# Minibinder mutations against a Pseudokineococcus HAD hydrolase

The target was a HAD superfamily hydrolase (TIGR01490 family) from Pseudokineococcus.

Target sequence: MPTTPEPQAVALFDVDRTLLARSSVLALAGPLHAAGLLPLAGLMRALREQLVFTRGGADHARMERGRRLVAAQVAGWDRRTVVEVVEAALHSHLAPLVFAEARALVTEHRRRGDAVALVTTAAVEVAEPIARLVGAQHVLASRLTAVDGRWTGDLDVYAYGPHKAVMARDLADEHGYDLARSTAYSDSVTDLPLLELVGRPHAVNPDRALLRAARGRQWPVLRFAPLPRRGRGAA

Starting binder: DDDDDDDDDDDDEDEALEAEEEIVDPTKIINVLEDMIYVLIDLLAQGGHSGKQRAQLKSMLRIVKKWLAKIKRKRAKAAR

This is the structural model for those sequences.
């Protein structure tokens, strides 16, 4: 009797600071500004808020204020224009940020017959071009509400924390992926539910809280080499 | 086990350290500062800014670079 093939596994990659060496949204700030979507005053305000946040730490009220500021900033943006900006910046601003080790992992998973999925808080308009760049088949990303092709600032889907695990489970159920044989990669303790969902979780350049959690669970910890220092393009 | 910290002390200082580590994680701070430097350099490479705007960008870049160097030095001393 021939053996029945085992169900396919999926490799789930967080994007920011896991697949990419930097935040995708911050990497696109310059291109978004150059395209006229992000005025310099708003960008400078966001950078100053990041500096204050870095010194003072986060609480729920501060996190919610930051979310509302981003919502107000992106309200009215034309979705097609955002897609065009991301596509135009894909090779100059995003491709150089892909860790060599992360690209090698994607290639190896695909060679082994695994599906590859990105799981990111970034908007789908940012995540989909990145998925094409690295050869991922699925994108589990945040989706902003759009009316007549323009973002309202509201979220239809917020791919964050435990919701990433819900989305990944739904993906696996839809495609018949075996989560016990599946792999996940993330740098942040906020993704602990996603990492606990799979049989082969990996902490990548983890924050202190994730490092502690990974040590206690005897999860592999991966350290990717820093990207070379050079200006994007000829700057 | 060495999962909690390097010692077995369970008094209030260990709890405060864990809370402080989550709030003030040097690696998270360094990552944010490096991203800010990247953005500021990208903006400065663009044309179309006034001299006042460019001065503001250069001033912020200088401050962020100084802070990054300080935090990296502090982390290196703590790792000895």
């Amino acid at each position: 009797m021939p053996t029945t093939p085992e169900p396919q596994a999926v490799a789930l990659f967080d994007v920011d600071r896991t697949l990419l060496a930097r935040s995708s949204v911050l990497a696109l700030a310059g291109p978004l500004h150059a395209a006229g979507l992000l005025p310099l005053a708003g960008l400078m305000r966001a950078l100053r808020e990041q500096l204050v946040f870095t010194r003072g730490g986060a609480d729920h009220a501060r996190m919610e204020r930051g979310r509302r500021l981003v919502a107000a900033q992106v309200a009215g943006w034309d979705r097609r224009t955002v897609v065009e900006v991301v596509e135009a910046a894909l090779h100059s601003h995003l491709a150089p940020l892909v860790f060599a080790e992360a690209r090698a992992l994607v290639t190896e998973h695909r060679r082994r017959g695994d599906a590859v999925a990105l799981v990111t808080t970034a908007a789908v308009e940012v995540a989909e071009p990145i998925a094409r760049l690295v050869g991922a088949q699925h994108v589990l990303a945040s989706r902003l509400t759009a009316v007549d092709g323009r973002w309202t600032g509201d979220l239809d889907v917020y791919a964050y924390g435990p919701h990433k695990a819900v989305m990944a489970r739904d993906l696996a159920d839809e495609h018949g992926y075996d989560l016990a044989r599946s792999t996940a990669y993330s740098d942040s303790v906020t993704d602990l539910p996603l990492l606990e969902l799979v049989g082969r979780p990996h902490a990548v350049n983890p924050d202190r809280a994730l490092l502690r959690a990974a040590r206690g669970r005897q999860w592999p910890v991966l350290r990717f080499a820093p990207l070379p220092r050079r200006g994007r393009g000829a700057a | 086990d060495d999962d909690d910290d390097d010692d077995d002390d369970d008094d209030d200082e260990d709890e405060a350290l864990e809370a402080e580590e989550e709030i003030v994680d040097p690696t998270k701070i360094i990552n944010v500062l490096e991203d800010m430097i990247y953005v500021l350099i990208d903006l400065l490479a663009q044309g179309g800014h006034s001299g006042k705007q460019r001065a503001q960008l250069k001033s912020m870049l200088r401050i962020v670079k100084k802070w990054l160097a300080k935090i990296k030095r502090k982390r290196a001393k703590a790792a000895r």

All structures and binding effects described here came from computation, not experiment.

## Helix 2 and its neighbors

The first mutant combined E21D, D25L, Y38I and V39I, and predicted binding was sharply reduced. Binder positions 21 and 25 lost their hold on target Arg208, and the salt bridge to target Arg212 disappeared. In helix 2, Ile38 only grazed target Arg22, where tyrosine had rested against both Arg22 and Ala27. Ile39 added target Ala29, but the binder shifted and the starting design remained the incumbent.

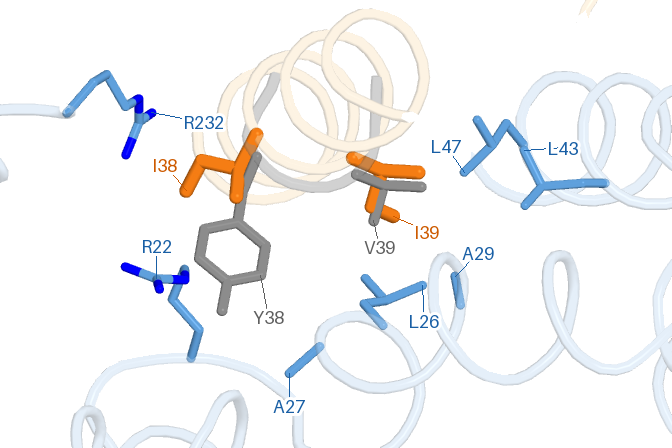
Y38I and V39I near target Arg22, Leu26, Ala27 and Ala29, with old side chains gray, new ones orange and target residues blue. Each close-up shows one of several predicted models, with close polar atoms joined by dashes; only those that persist from model to model count as bonds in the text.

With I29K, V32S, Q56E and M60L, predicted binding was improved, and this mutant became the incumbent. Binder Val32 had simply leaned on target Gln50, whereas serine hydrogen-bonded to Gln50 and Thr54, suggesting that a small hydroxyl suited this polar spot. Lys29 kept the contact with target Thr54, and Glu56 made only glancing contacts. In helix 3, Leu60 retained target Met44 and traded Arg48 for the hydrophobic Leu47.

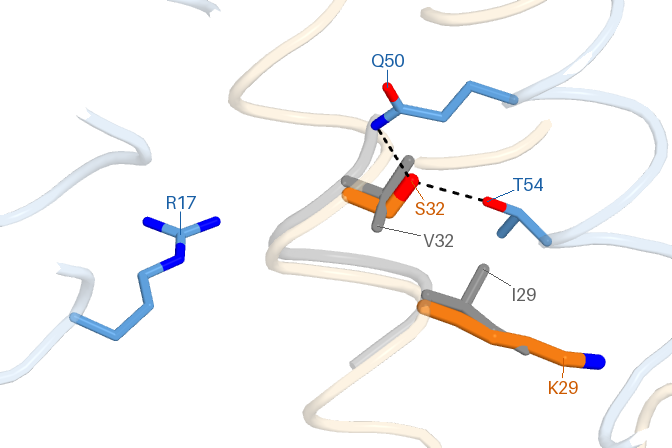
V32S and I29K beside target Gln50 and Thr54.

E21Y, V39M and H49Y reduced predicted binding and were discarded. Binder Glu21 had been lying against target Arg55, but tyrosine found no stable partner. Loop residue Tyr49 touched target His33 without histidine's hydrogen bond. Met39 reached target Leu43 in addition to Leu26, Ala29 and Leu47, yet the binder moved, perhaps because the longer side chain fitted less well.

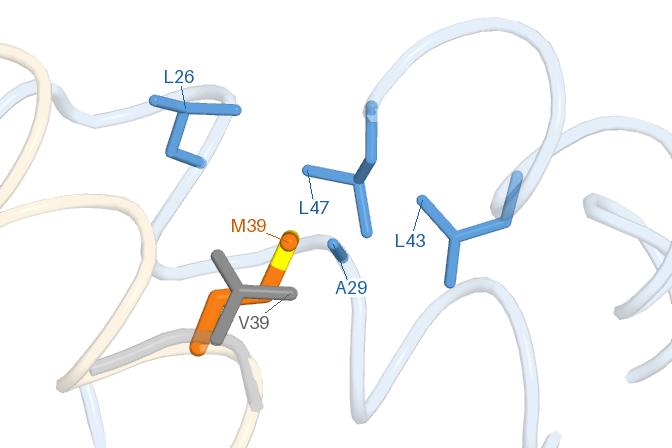
V39M among target Leu26, Ala29, Leu43 and Leu47.

L17F, K28R and L60N also reduced predicted binding relative to the incumbent. Binder Phe17 gained packing against target Arg55, but Arg28 failed to keep lysine's salt bridge with target Asp207, despite having the same charge. Asn60 held target Met44 and lost Leu47, plausibly because a short amide covers a hydrophobic surface poorly.

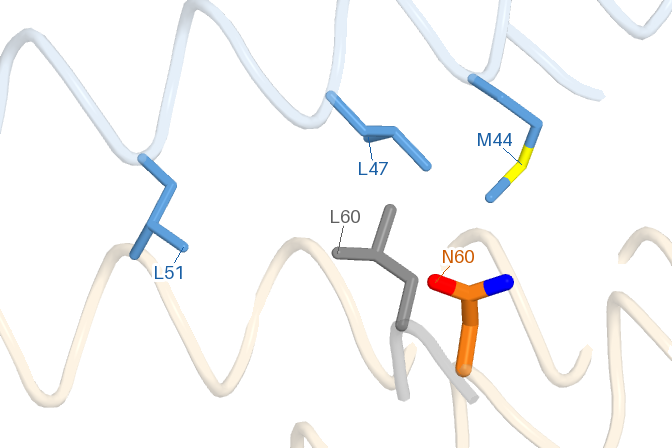
L60N beside target Met44, Leu47 and Leu51.

For E21D, D35N and Y38L, predicted binding was greatly reduced. Binder Asp35 had formed a salt bridge with target Arg17 and a hydrogen bond to the Ser23 backbone, and neutral asparagine made neither. Leu38 kept target Arg22 but lost tyrosine's contacts with Ala27, Leu97 and the His93 backbone. Asp21 let go of target Arg55, and the binder settled differently. The incumbent stayed.

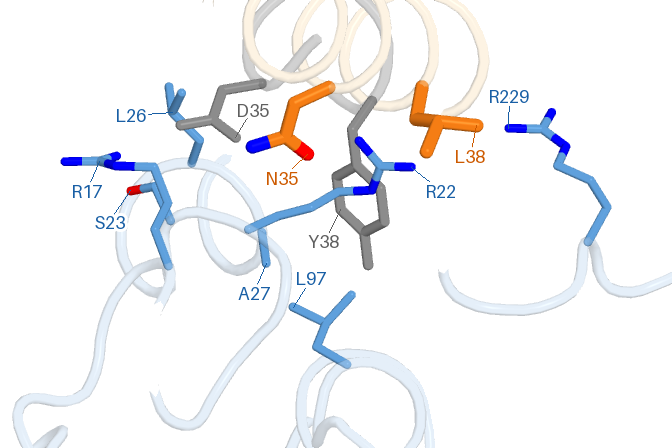
D35N and Y38L near target Arg17, Arg22, Ser23 and Ala27.

## The target face from Leu40 to Arg55

L17E, I41E and W67E improved predicted binding and were carried forward. Binder Trp67, in helix 3, had covered target Leu51, Thr54 and Arg55, and glutamate exchanged that packing for a salt bridge with Arg55. Neither Glu17 nor Glu41 had a lasting target contact, though binder Asp42 gained a salt bridge with target Arg230. Added negative charge may have suited this arginine-rich surface.

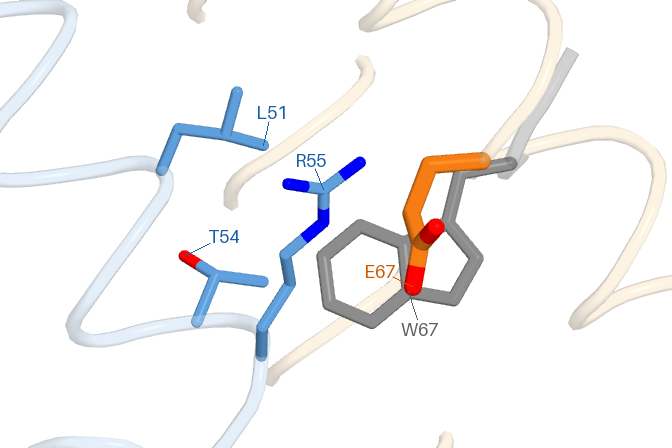
W67E beside target Leu51, Thr54 and Arg55.

Predicted binding was improved by V24A, M36I and L57I, which together gave a new incumbent. Binder Ile36 touched the same target residues as methionine had: Leu47, Gln50 and Leu51. In helix 3, Ile57 added target Leu40 to leucine's contact with Met44, while loop residue Ala24 only brushed target Arg208. The branched isoleucines may have fitted more snugly, although binder Asp35 and Tyr38 each lost a hydrogen bond.

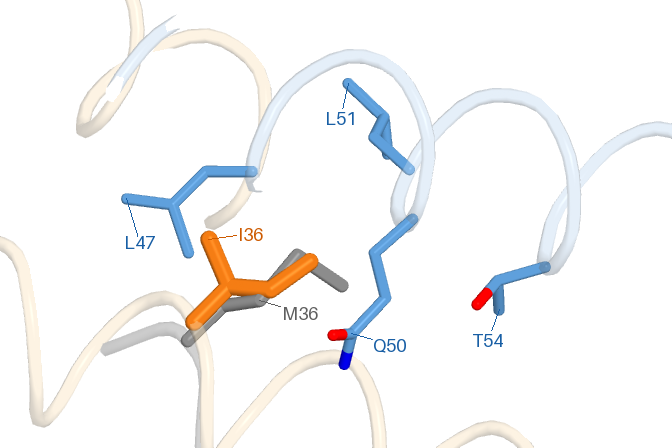
M36I against target Leu47, Gln50 and Leu51.

A24D, K28E, I36F and Y38T were not kept, as predicted binding was reduced. Reversing the charge at binder position 28 removed the salt bridge to target Asp207, and Thr38 lost the ring's packing against target Arg22, Ala27 and Arg230. Asp24 remained peripheral. Phe36 additionally reached target Leu26, but nearby binder Ser32 lost its hydrogen bonds to target Gln50.

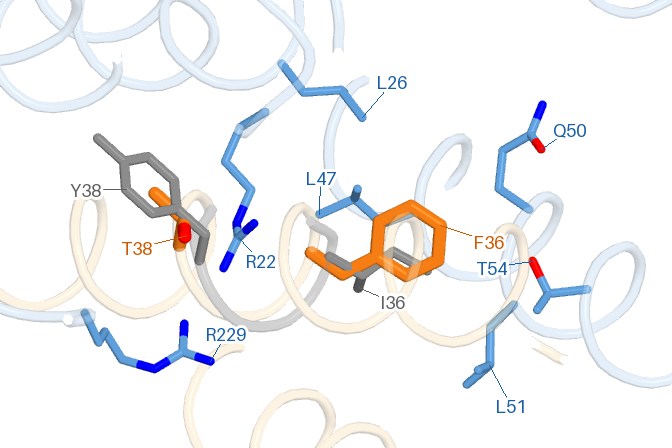
I36F and Y38T near target Arg22, Leu26, Leu47 and Gln50.

A mutant carrying S32F, Y38F and E56K showed reduced predicted binding against the incumbent. Binder Phe32 added target Phe53 but could not reproduce serine's side-chain hydrogen bonds to Gln50 and Thr54. Phe38 kept target Arg22 and Ala27, exchanging Arg230 for Leu97. Binder Glu56 had by then paired with target Arg48, and lysine broke that salt bridge. The lost polar interactions probably outweighed the added packing.

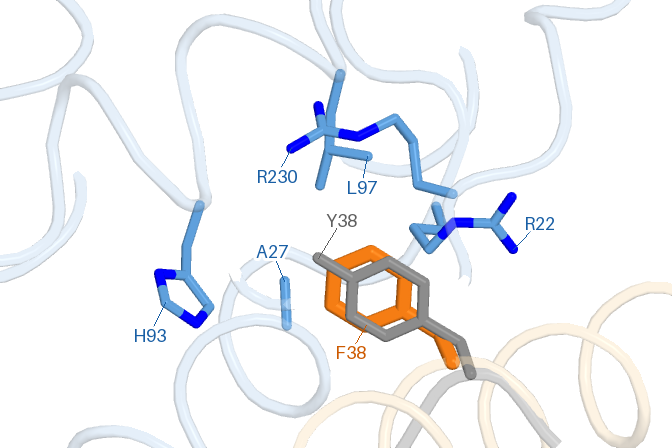
Y38F among target Arg22, Ala27, Leu97 and Arg230.

A24L, V39A, L43Y and Q53P reduced predicted binding by a large margin. Binder Val39 had nestled among target Leu26, Ala29, Leu43 and Leu47, but alanine reached only Leu47, probably leaving the patch underfilled. Tyr43 and Pro53 kept their predecessors' partners, although proline may have strained helix 3, and Leu24 just grazed target Gly57. The binder shifted, and the mutations were dropped.

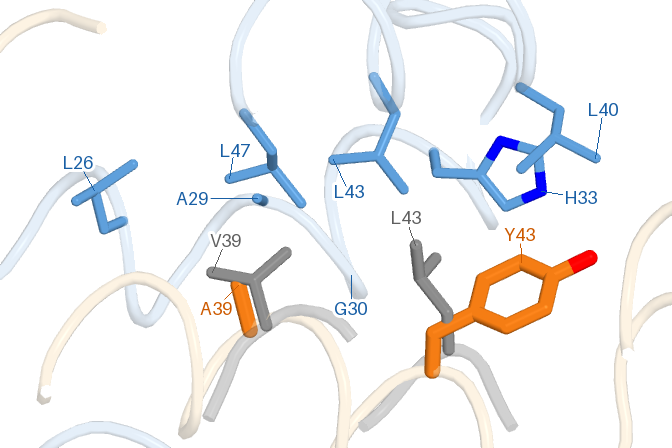
L43Y and V39A near target Leu26, Ala29, His33, Leu43 and Leu47.

D6A, D10P, A45K and E67D left predicted binding essentially unchanged, so the incumbent stayed. Binder positions 6 and 10, in helix 1, had no lasting target contact before or after. Lys45 came near the like-charged target Arg230 without evident cost. Asp67 lost glutamate's packing on target Arg55 but preserved the salt bridge, suggesting that charge mattered more than length.

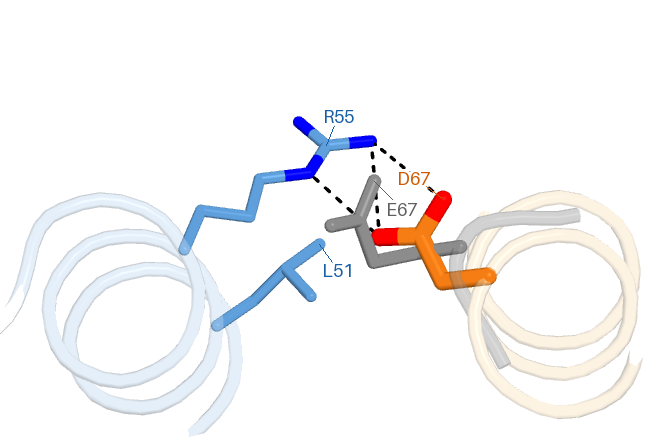
E67D beside target Leu51 and Arg55.

Predicted binding was reduced with Y38W, Q53L and E67L, and none was retained. Binder Trp38 kept tyrosine's partners and added target His93, while Leu53 rested on target Leu40 as glutamine had. Leu67 still touched target Arg55 but could not form a salt bridge. That loss was a plausible cause, as was the lost hydrogen bond from binder His49 to target His33.

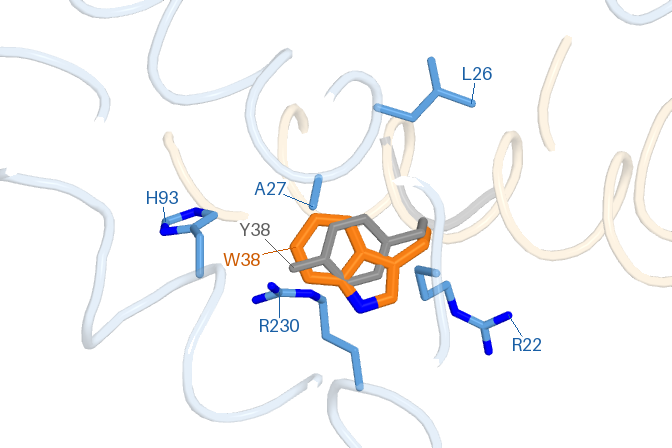
Y38W among target Arg22, Ala27, His93 and Arg230.

## The loops and the hydrophobic patch

With Q46I, H49Y and A55S, predicted binding was about the same, and the incumbent was kept. Binder Ile46 replaced glutamine's hydrogen bond to the target Gly30 backbone with simple packing. Tyr49 this time maintained the hydrogen bond to target His33 and also lay against His33 and Leu40, perhaps compensating. Position 55 of the binder stayed off the interface.

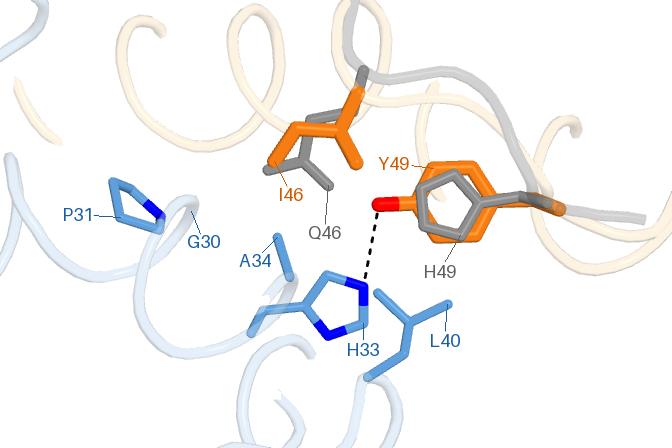
Q46I and H49Y near target Gly30, His33 and Leu40.

I23D, N31H, D42A and I57L reduced predicted binding and were set aside. Binder Ala42 lost both of aspartate's interactions, the hydrogen bond to target His93 and the salt bridge to Arg230. Leu57 gave up target Leu40, undoing isoleucine's earlier gain. These losses seemed likelier causes than His31, which preserved asparagine's contacts with target Arg17, or loop residue Asp23, which only skimmed target Ala58.

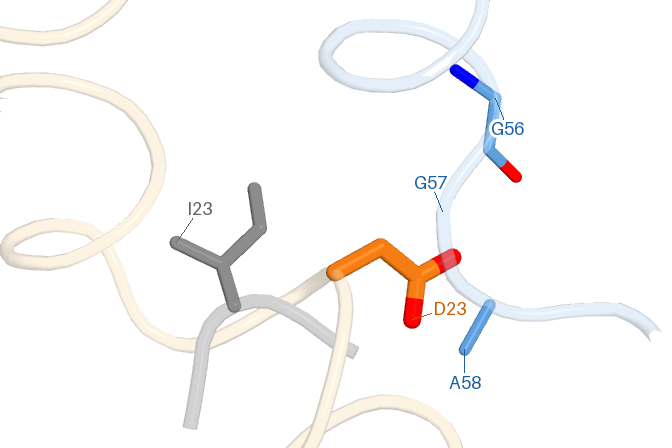
I23D near target Gly56, Gly57 and Ala58, with the old binder laid onto the new pose.

No clear change in predicted binding followed D25E, Q53E and E67D, leaving the incumbent in place. Binder Glu25 rested against target Arg208 instead of hydrogen-bonding to its backbone, and Glu53 kept glutamine's contact with target Leu40. Asp67 again paired with target Arg55, consistent with either acid serving there.

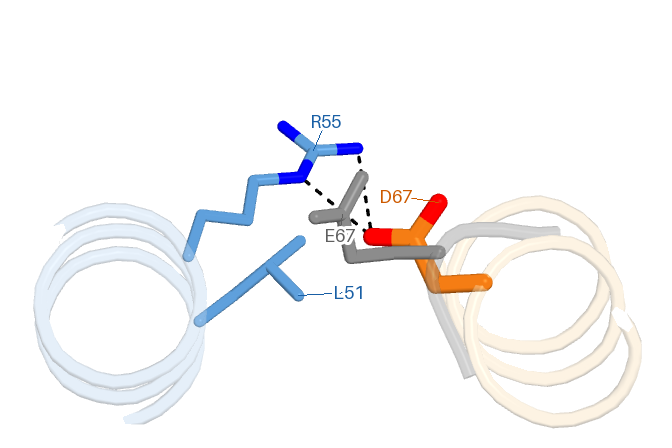
E67D next to target Arg55 and Leu51.

The mutant with I23K, L43F and I57F had reduced predicted binding and was not adopted. Binder Lys23 made only slight contact with target Arg208. Both phenylalanines kept the existing partners, and Phe43 added target Gly30. However, binder Asp42, Gln46 and His49 lost their hydrogen bonds to target His93, Gly30 and His33, respectively, so the rings may have crowded this edge of the interface.

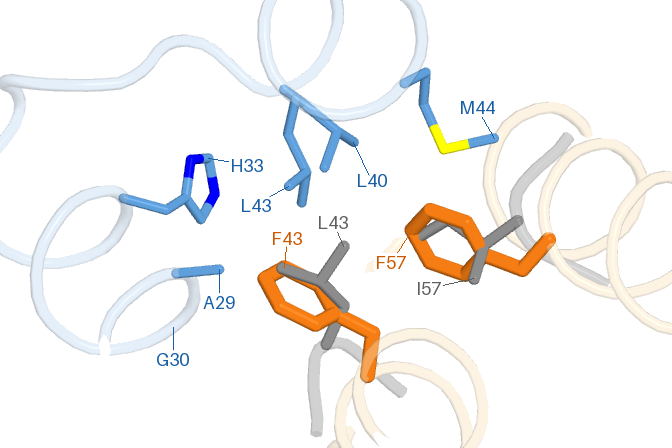
L43F and I57F near target Gly30, His33, Leu40, Leu43 and Met44.

Q53M, I57F and L60E reduced predicted binding relative to the incumbent. Binder Met53 and Phe57 kept their predecessors' contacts. Glu60 formed a salt bridge with target Arg48 but lost leucine's packing on Met44, and binder Asp35 lost its salt bridge with target Arg22. As with asparagine earlier, a polar residue at position 60 seemed a poor substitute for leucine.

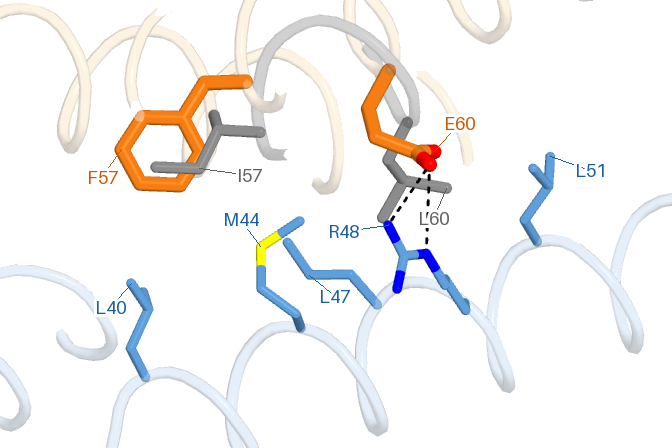
L60E and I57F beside target Leu40, Met44 and Arg48.

## The complete interface

The best design carried L17E, V24A, I29K, V32S, M36I, I41E, Q56E, L57I, M60L and W67E. Its predicted binding was greatly improved over the start, with a confidently modelled interface.

Final binder: DDDDDDDDDDDDEDEAEEAEEEIADPTKKINSLEDIIYVLEDLLAQGGHSGKQRAEIKSLLRIVKKELAKIKRKRAKAAR

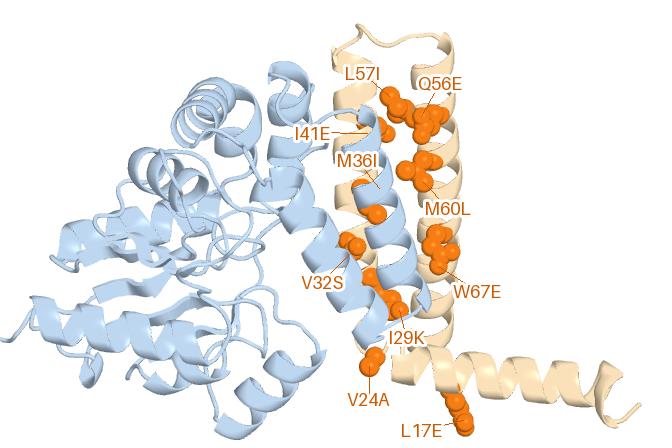
The whole final complex, with the target pale blue, the binder pale orange and side chains that differ from the start as orange spheres.

Because mutations always came in groups, preferences at single positions remained inferences. The predictions favored moderately sized aliphatic side chains over the target's hydrophobic patch of Leu26, Leu40, Leu43, Met44, Leu47 and Leu51. The binder supplied these as Ile36, Val39, Leu40 and Leu43 from helix 2, and Ile57 and Leu60 from helix 3.

Around that patch, the predictions favored matched charges: binder Asp35 for target Arg17 and Arg22, Asp42 for Arg230, Glu56 for Arg48, either acid at 67 for Arg55, and Lys28 for Asp207. They also favored a small hydroxyl at binder position 32, facing target Gln50 and Thr54, and tyrosine at 38, against target Arg22 and Ala27.

The changes to avoid, judged by predicted binding, were neutralizing or reversing those charges, replacing binder Tyr38 or Val39, placing aromatic rings at 32, 36, 43 or 57, and making position 60 polar.